Researcher: One aspartate on this target stands out: a whole stretch of the binder's second loop, CDR2, hydrogen-bonds to it through its backbone. The target is a Tsi6 domain-containing protein from Polyangiaceae, and the binder is a nanobody. Residues are numbered sequentially along each chain as shown.

Target sequence: MARPLIASREEFFRMLAETSAELDDLVKREPTHPCWRGIQEQLRAMTFWSAQGDPTPEQQGRINIGLIVVRELEPAETPELADLNSRLHLLNYAWRYWPPGK

Starting nanobody, the first parent: QVQLVESGGGSAQPGGSLRLSCAVSGSTSDIIVMGWFRQAPGKQRELVARIFKGATYRNYADSVKGRFTISRDNGWNTVYLQSNSLKPEDSAVYYCNVLAVDREALEAENYWGQGTQVTVSS

Structure prediction before any mutation:
């Protein structure tokens, strides 16, 4: 098994917090967008569950942000959205193959 | 399947420079993020630099900020690490790392190169 791109739990939490803040802004700016609120809710769930310890297999299965990105958000319209999509993929991957760095 | 080939490693004097390259080959995958990690003997593998697909966002380890620059070639799926002002502490095996999505499987996969040695004399 190859090691994940996120090297530590600290890096995961920092990237998750930054990405969640971006999603909060997107929801405010585009409240009717079909995807932003759903992604926001999943990022918030990851924040809550990872603060409680390691996610359970059920909690891992509740996150499908990567699928949403591939089906609905690609190709991205701007380089900034492409980078957001990439961070969403990275967070989704780290969650699926928890823990980071190990 | 995606394959990664690093090049550009070698020996340097303190204060010198090396340019590392990582060529990505294969089919059916969409590259999401590319980066460089390094591992010195007795230490854990650590992030050096990472560049995301849109190239507007990059991460650098604190120890290399201002000295190393990550970039990529849009047409070749190649990532570069320009490593300037090298120090003995930069000696390590440097690994290229890629996260790519297989659009048929709708899954992301993580790929590692075999590594290239960088040795900075003390």
């Amino acid at each position: 098994m190859a090691r994940p791109l996120i090297a530590s739990r600290e890096e995961f939490f920092r990237m998750l917090a930054e990405t969640s803040a971006e999603l909060d802004d997107l929801v405010k700016r585009e409240p009717t967008h079909p995807c932003w609120r759903g992604i926001q809710e999943q990022l918030r769930a990851m924040t809550f569950w990872s603060a409680q310890g390691d996610p359970t297999p059920e909690q891992q299965g509740r996150i499908n942000i990567g699928l949403i990105v591939v089906r609905e958000l690609e190709p991205a319209e701007t380089p900034e959205l492409a980078d957001l999509n990439s961070r969403l993929h990275l967070l989704n991957y780290a969650w699926r193959y928890w823990p980071p760095g190990k | 399947q995606v394959q990664l080939v690093e090049s550009g490693g070698g020996s340097a004097q303190p204060g010198g420079s090396l340019r590392l390259s990582c060529a990505v080959s294969g089919s059916t995958s969409d590259i999401i993020v590319m980066g460089w990690f390094r591992q010195a003997p007795g230490k854990q593998r650590e992030l050096v630099a990472r560049i995301f697909k849109g190239a507007t966002y990059r991460n650098y380890a604190d120890s290399v900020k201002g000295r190393f620059t990550i970039s990529r070639d849009n047409g070749w799926n190649t990532v570069y690490l320009q490593s300037n002002s090298l120090k003995p502490e930069d000696s390590a095996v440097y690994y290229c790392n890629v996260l790519a999505v297989d659009r048929e499987a709708l899954e992301a996969e993580n790929y590692w190169g075999q590594g290239t040695q960088v040795t900075v004399s003390s």

Modeller: That aspartate is Asp83. No assay stands behind any of this: the structures are computed, and so is every effect on binding. In the starting model, the backbones of Lys53, Gly54, Ala55, Thr56 and Tyr57 all hydrogen-bond to Asp83. Beside them, Phe52 packs on the target's Leu90 and Arg50 pairs with its Glu11. CDR3 covers the rest of a largely helical surface, with Leu99 on the target's Leu5, Leu90 and Tyr93.

Researcher: Take Leu106Gly + Asn110Pro, both in CDR3. In the parent, Leu106 packs on the target's Leu67 and Val70. Asn110 packs on Leu5 and Tyr93, and its side chain hydrogen-bonds to the backbone of Arg3. What does the double mutant do?

Modeller: It is predicted to improve binding, so both mutations enter the parent. Pro110 still packs on Leu5 and Tyr93 without the bond to Arg3, while Gly106 only grazes the helix around Leu67 and Val70. Nearby, Ala108 now packs on Tyr93 and Trp112 on Leu5. Perhaps proline's rigidity steadies the loop, but the pair doesn't show which mutation matters.

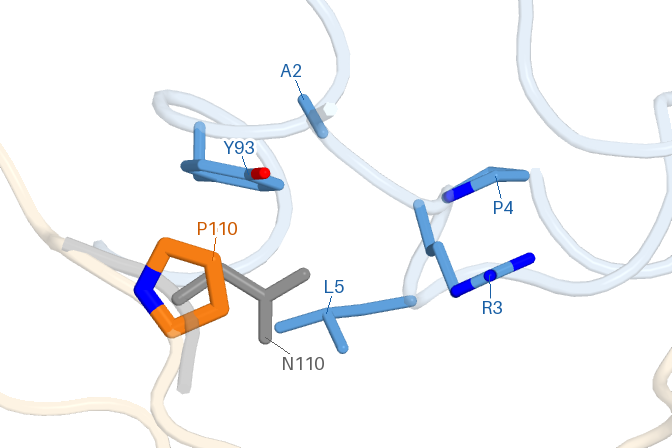
Asn110Pro, with the old side chain in gray, the new one in orange and target residues including Leu5 and Tyr93 in blue. Only one of the repeated predictions is pictured each time, with dashes for its possible hydrogen bonds; the discussion ignores those that don't recur across predictions.

Researcher: Gly106 now has no side chain and lies at the edge of contact with Gly66, Leu67 and Val70. What about Gly106Thr?

Modeller: This mutant is predicted to bind more weakly, and the parent keeps Gly106. Thr106 does pack on Leu67, but its neighbors lose out: Val101 no longer packs on His89, Arg103 loses its salt bridge with Glu74, and Ala108 comes off Tyr93. Lys53 picks up a salt bridge with Glu74 instead. A likely reading is that even a modest side chain at 106 disturbs the rest of CDR3.

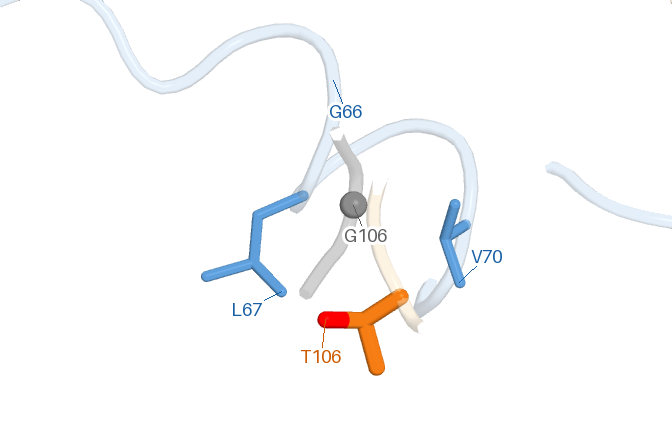
Gly106Thr beside the target's Gly66, Leu67 and Val70.

Researcher: Now CDR2, with Phe52Met + Tyr57Trp. Phe52 packs on Asp83, Ser86, Arg87 and Leu90. Tyr57 packs on Asp83 and Arg87, hydrogen-bonds to Glu18 through its side chain and to Asp83 through its backbone.

Modeller: Together these mutations are predicted to impair binding, so neither is kept. Met52 loses Leu90 but holds its other contacts. Trp57 keeps its packing and its backbone bond, but not the bond to Glu18. The lost packing on Leu90 may contribute, though the pair can't separate the two positions.

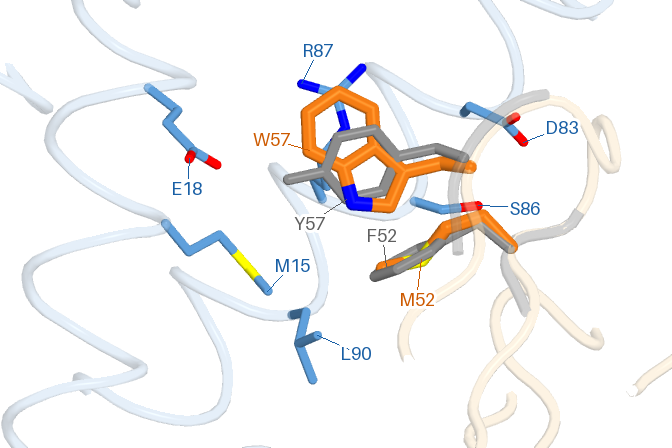
Phe52Met + Tyr57Trp near the target's Glu18, Asp83, Arg87 and Leu90.

Researcher: Next is Gly54Asp + Gly106Asp, an acid in each of two loops. Gly54 bonds to Asp83 through its backbone, and Gly106 still only skims the helix.

Modeller: Binding is predicted to be much weaker, and the parent stands. Asp106 gains packing on Leu67 and Val70 and a salt bridge with Arg71. In CDR2, though, Asp54 is left with only a marginal touch on Ala82, and the backbone bonds from residues 53, 54 and 55 to Asp83 disappear. Placing a negative charge close to Asp83 probably hurts, but the two mutations were made together, so the blame can't be assigned firmly.

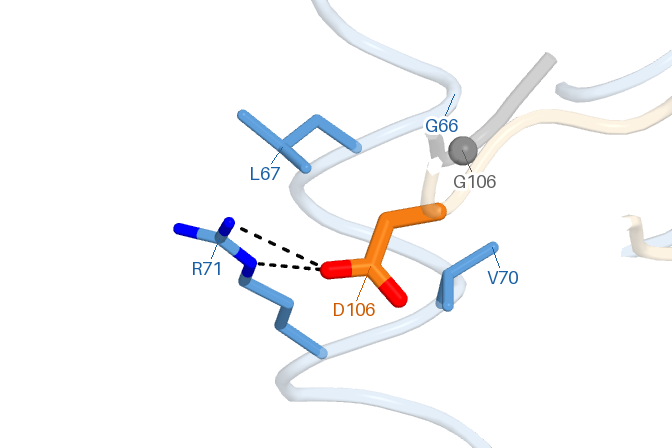
Gly106Asp with the target's Leu67, Val70 and Arg71.

Researcher: In CDR1, Ile32 packs on Ser86 and His89, and its backbone hydrogen-bonds to Ser86. What happens with Ile32Val?

Modeller: The trimmed side chain is predicted to bind more tightly, and Val32 joins the parent. Its listed contacts are the same as before: packing on Ser86 and His89, and the backbone bond to Ser86. The contacts therefore don't explain the gain. A slightly easier fit for the smaller side chain is possible, but that is a guess.

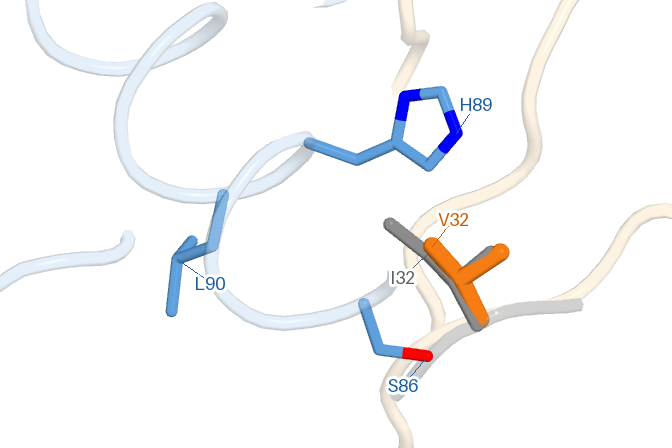
Ile32Val against the target's Ser86, His89 and Leu90.

Researcher: The reverse kind of change, then: Val101Ile in CDR3, where Val101 packs on His89.

Modeller: Adding that carbon is predicted to impair binding, and Val101 stays. Ile101 still packs on His89, but nearby Glu107 loses its hydrogen bond to the target's Asn92. The extra bulk may nudge CDR3 enough to cost that bond.

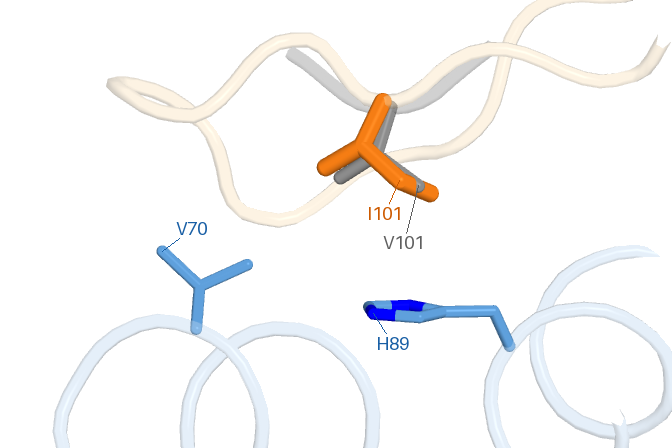
Val101Ile near the target's Val70 and His89.

Researcher: Back to CDR2 for Phe52Lys + Lys53Ala. Phe52 has the packing already described, and Lys53 contributes a backbone bond to Asp83.

Modeller: This pair is predicted to bind far more weakly than the parent, which is unchanged. Lys52 still lies against Asp83, Ser86 and Arg87 but loses Leu90. Ala53's backbone bonds to Ser86 instead of Asp83, and Tyr57 loses both its bond to Glu18 and its packing on Asp83. Exchanging a greasy aromatic ring for a charged chain is a plausible cause, with the share of Lys53Ala unknown.

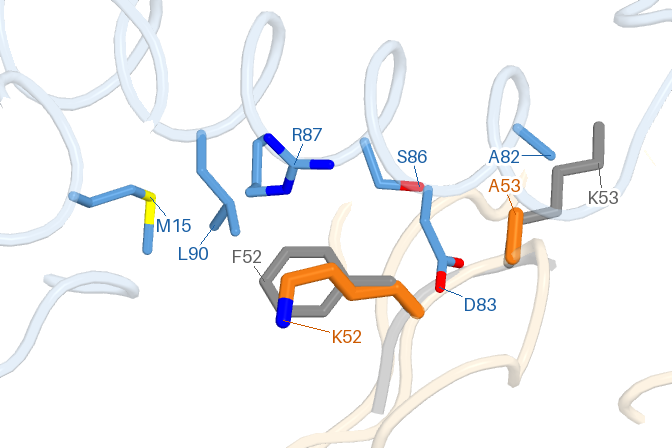
Phe52Lys + Lys53Ala around the target's Asp83, Ser86, Arg87 and Leu90.

Researcher: Arg50, also in CDR2, forms a salt bridge with Glu11, hydrogen-bonds through its side chain to the backbone of Leu5, and packs on Leu90. Consider Arg50Ile.

Modeller: Weaker binding is predicted, and Arg50 remains. Ile50 packs on Leu5, and Val33 and Phe37 gain some greasy contact with the target's loop, but the salt bridge and the side-chain hydrogen bond are gone. Isoleucine has no charge to offer Glu11, which probably explains much of the loss.

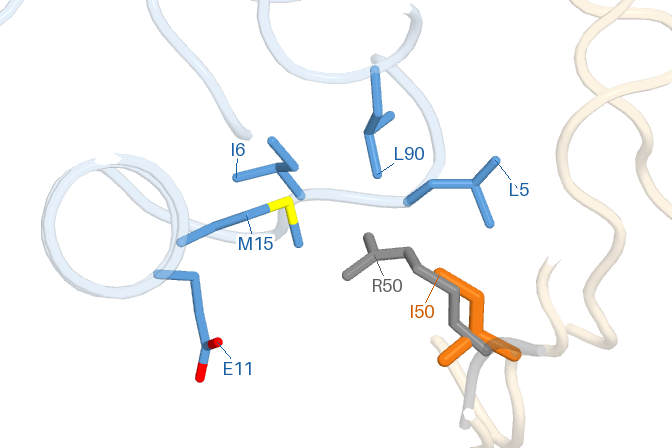
Arg50Ile with the target's Leu5, Glu11 and Leu90.

Researcher: Gly54Pro + Ala105Val changes both loops. Gly54 makes its backbone bond to Asp83, and Ala105 just reaches Leu67.

Modeller: The double mutant is predicted to impair binding, so the parent carries on as it was. Pro54 packs on Pro79, Ala82 and Asp83, while Val105 does no more than Ala105 did. Against that, the backbone bonds to Asp83 from residues 53, 54 and 55 are lost, with Lys53 turning to Ser86. The new packing apparently doesn't repay those bonds, though a contribution from Val105 can't be excluded.

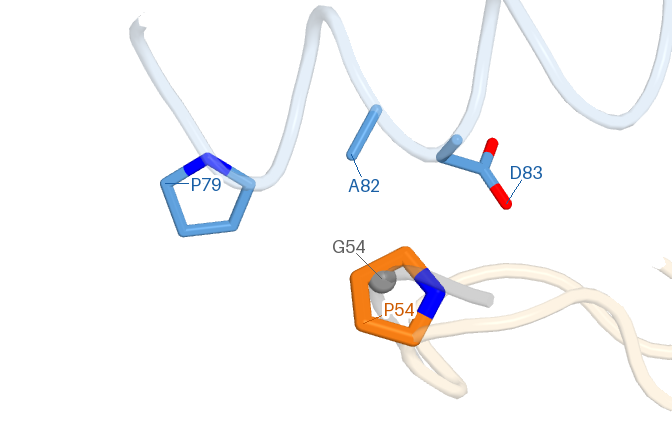
Gly54Pro beside the target's Pro79, Ala82 and Asp83.

Researcher: Glu104 in CDR3 has only a faint contact with Leu67. What does Glu104Ser change?

Modeller: Almost nothing: the mutant is predicted to bind about as well as the parent, which is retained. Ser104 makes the same faint contact with Leu67. A side chain that does so little at the interface probably has little to lose.

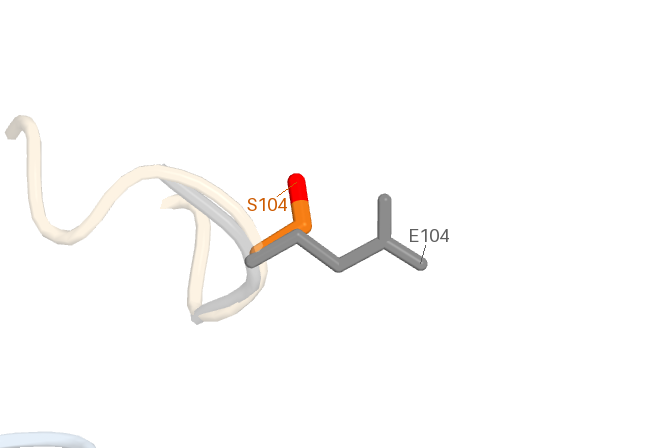
Glu104Ser, with no target residue close enough to be drawn.

Researcher: And Phe52Asp + Glu104Trp? That takes away the ring that packs on Asp83, Ser86, Arg87 and Leu90, and puts a large one at the quiet position.

Modeller: Binding is predicted to be much weaker, and both mutations are dropped. The model doesn't settle on a trustworthy placement for either new side chain, so there are no new contacts to interpret. An acid in place of Phe52, next to Asp83, is a reasonable suspect, but Trp104 could share the blame.

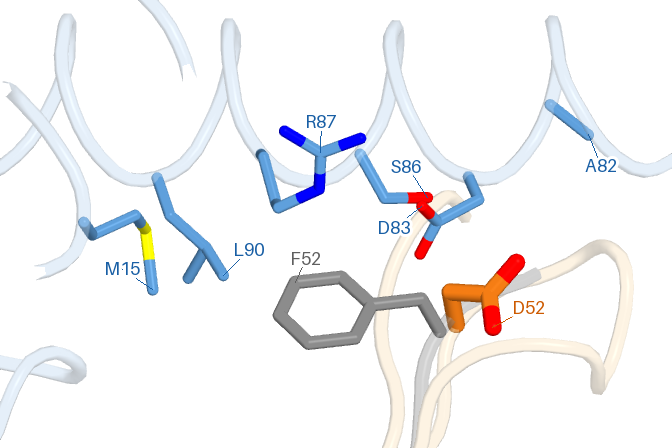
Phe52Asp near the target's Asp83, Ser86, Arg87 and Leu90.

Researcher: Thr56 packs on Pro79 and Glu80 and hydrogen-bonds to Asp83 through both backbone and side chain. Try Thr56Asn.

Modeller: No real change in binding is predicted, and Thr56 stays in the parent. Asn56 keeps the backbone bond to Asp83 and swaps the side-chain bond there for one to Glu80. Lys53's backbone bond to Asp83 drops out. One polar side chain seems able to stand in for another here, with gains and losses roughly balancing.

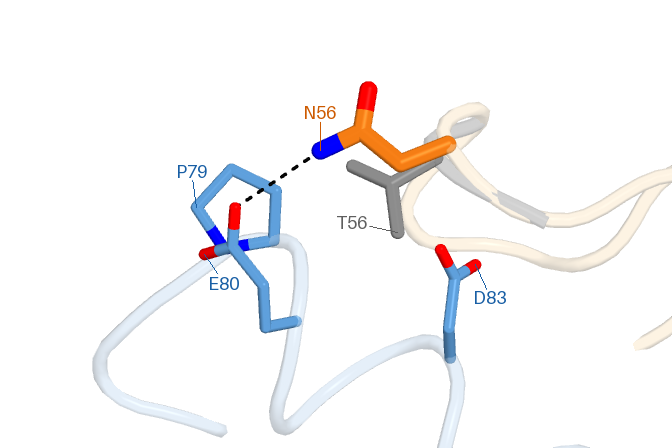
Thr56Asn with the target's Pro79, Glu80 and Asp83.

Researcher: Val33, at the end of CDR1, only brushes Ser86 and Leu90. What does Val33Ile do?

Modeller: It is predicted to bind about as tightly as the parent, so Val33 is kept. Ile33 packs properly on Ser86 and Leu90, yet the prediction doesn't move. The contacts don't say why the added packing earns nothing.

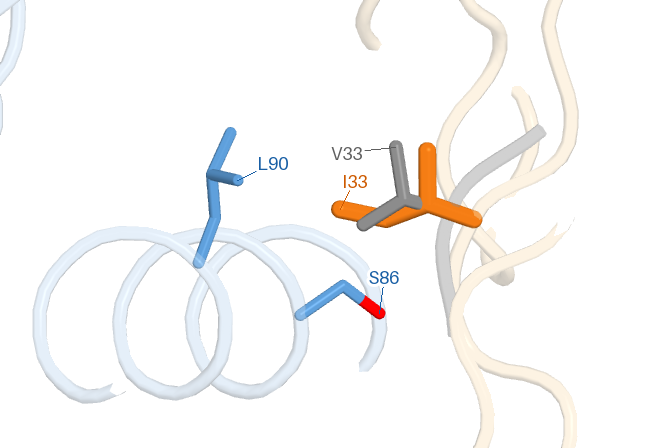
Val33Ile against the target's Ser86 and Leu90.

Researcher: Leu99 sits in CDR3 and packs on Leu5, Leu90 and Tyr93. Leu99Ile keeps the size and greasiness but changes the shape.

Modeller: Even so, it is predicted to impair binding, and Leu99 remains. Ile99 holds on to Leu5 but loses Leu90 and Tyr93, and Glu107 again loses its bond to Asn92. The branching of isoleucine probably suits this pocket less well than leucine's shape.

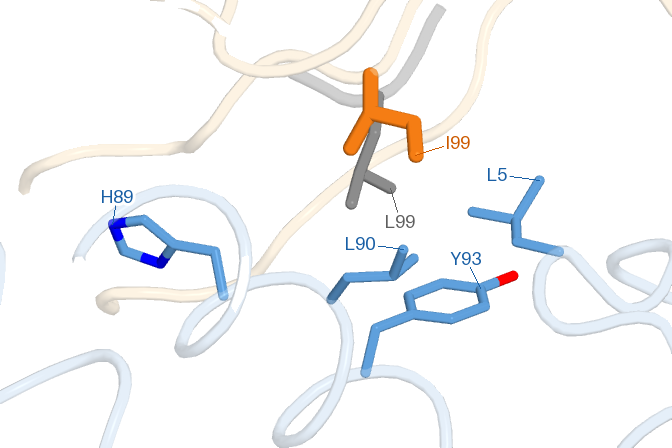
Leu99Ile among the target's Leu5, Leu90 and Tyr93.

Researcher: Then Leu99Phe + Arg103Tyr. Arg103 forms a salt bridge with Glu74 in the parent.

Modeller: The pair is predicted to bind much more weakly, leaving the parent as it was. Phe99 packs on Leu5, Leu90 and Tyr93 and adds His89, so contact at 99 isn't what is missing. Tyr103 packs on Val70 but can't replace the salt bridge with Glu74. Glu107 also loses Asn92, and Ala108 moves from Tyr93 to His89. The lost charge pairing and the bulkier ring are both plausible causes, and this mutant can't separate them.

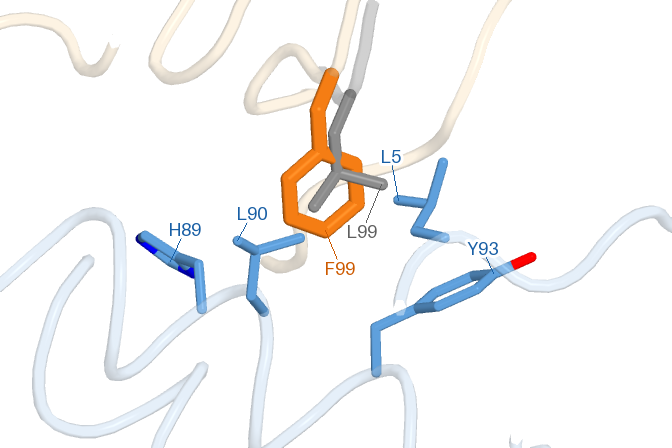
Leu99Phe with the target's Leu5, His89, Leu90 and Tyr93.

Researcher: Consider Tyr57Ile by itself. It removes the side chain that bonds to Glu18 and packs on Asp83 and Arg87.

Modeller: The mutant is predicted to match the parent, and Tyr57 is retained. Ile57 keeps only the backbone bond to Asp83, a bond that doesn't depend on the tyrosine ring. The side chain's contacts seem to be worth little here, so losing the Glu18 bond probably wasn't what hurt the earlier mutants.

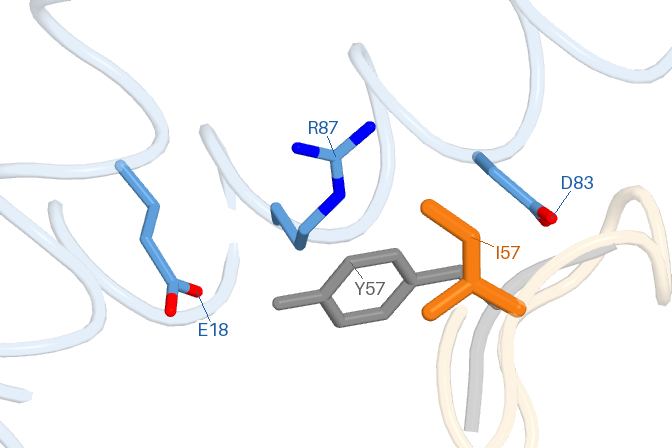
Tyr57Ile near the target's Glu18, Asp83 and Arg87.

Researcher: Which design is the overall best?

Modeller: It is the starting nanobody with Ile32Val, Leu106Gly and Asn110Pro, and it is predicted to bind much more tightly than the start.

Final sequence: QVQLVESGGGSAQPGGSLRLSCAVSGSTSDIVVMGWFRQAPGKQRELVARIFKGATYRNYADSVKGRFTISRDNGWNTVYLQSNSLKPEDSAVYYCNVLAVDREAGEAEPYWGQGTQVTVSS

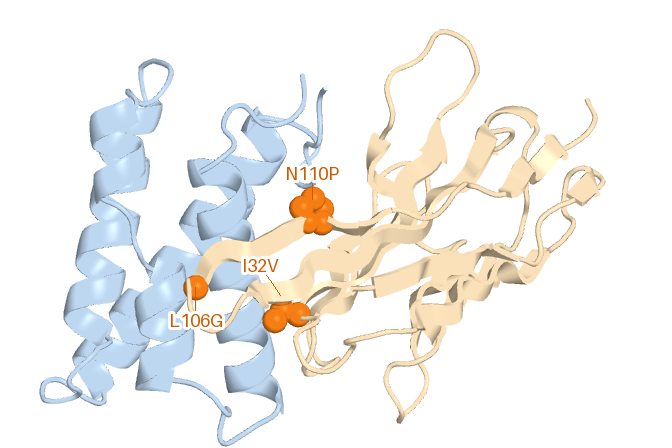
The whole final complex, with the target in pale blue, the binder in pale orange and the side chains that differ from the start as orange spheres.

Researcher: So what does this target want from a binder?

Modeller: The predictions favor a CDR2 whose backbone stays on Asp83. Gly54 looks best left alone, since aspartate and proline there both came with lost backbone bonds and weaker predicted binding, though each had a partner mutation. Position 52 favors a large aromatic: methionine, lysine and aspartate all did worse, again always in pairs. Position 50 favors a positive charge for Glu11. Positions 56 and 57 are more forgiving, as Asn56 and Ile57 each cost nothing.

In CDR3, leucine is favored at 99 to fill the space between Leu5, Leu90 and Tyr93. Valine is favored over isoleucine at 101, and also at 32 in CDR1, while 33 accepts either. Glycine at 106 is favored over threonine. Pro110 arrived together with Gly106, so its own value is unproven. Arg103 facing Glu74, and Glu107 facing Asn92 and Arg96, look worth keeping, but neither was tested alone.

What to avoid is added bulk in the tight parts of CDR1 and CDR3, negative charge near Asp83, and any new contact bought by disturbing the loops around it. Thr106, Pro54 and Ile50 all gained packing and still came with weaker predicted binding.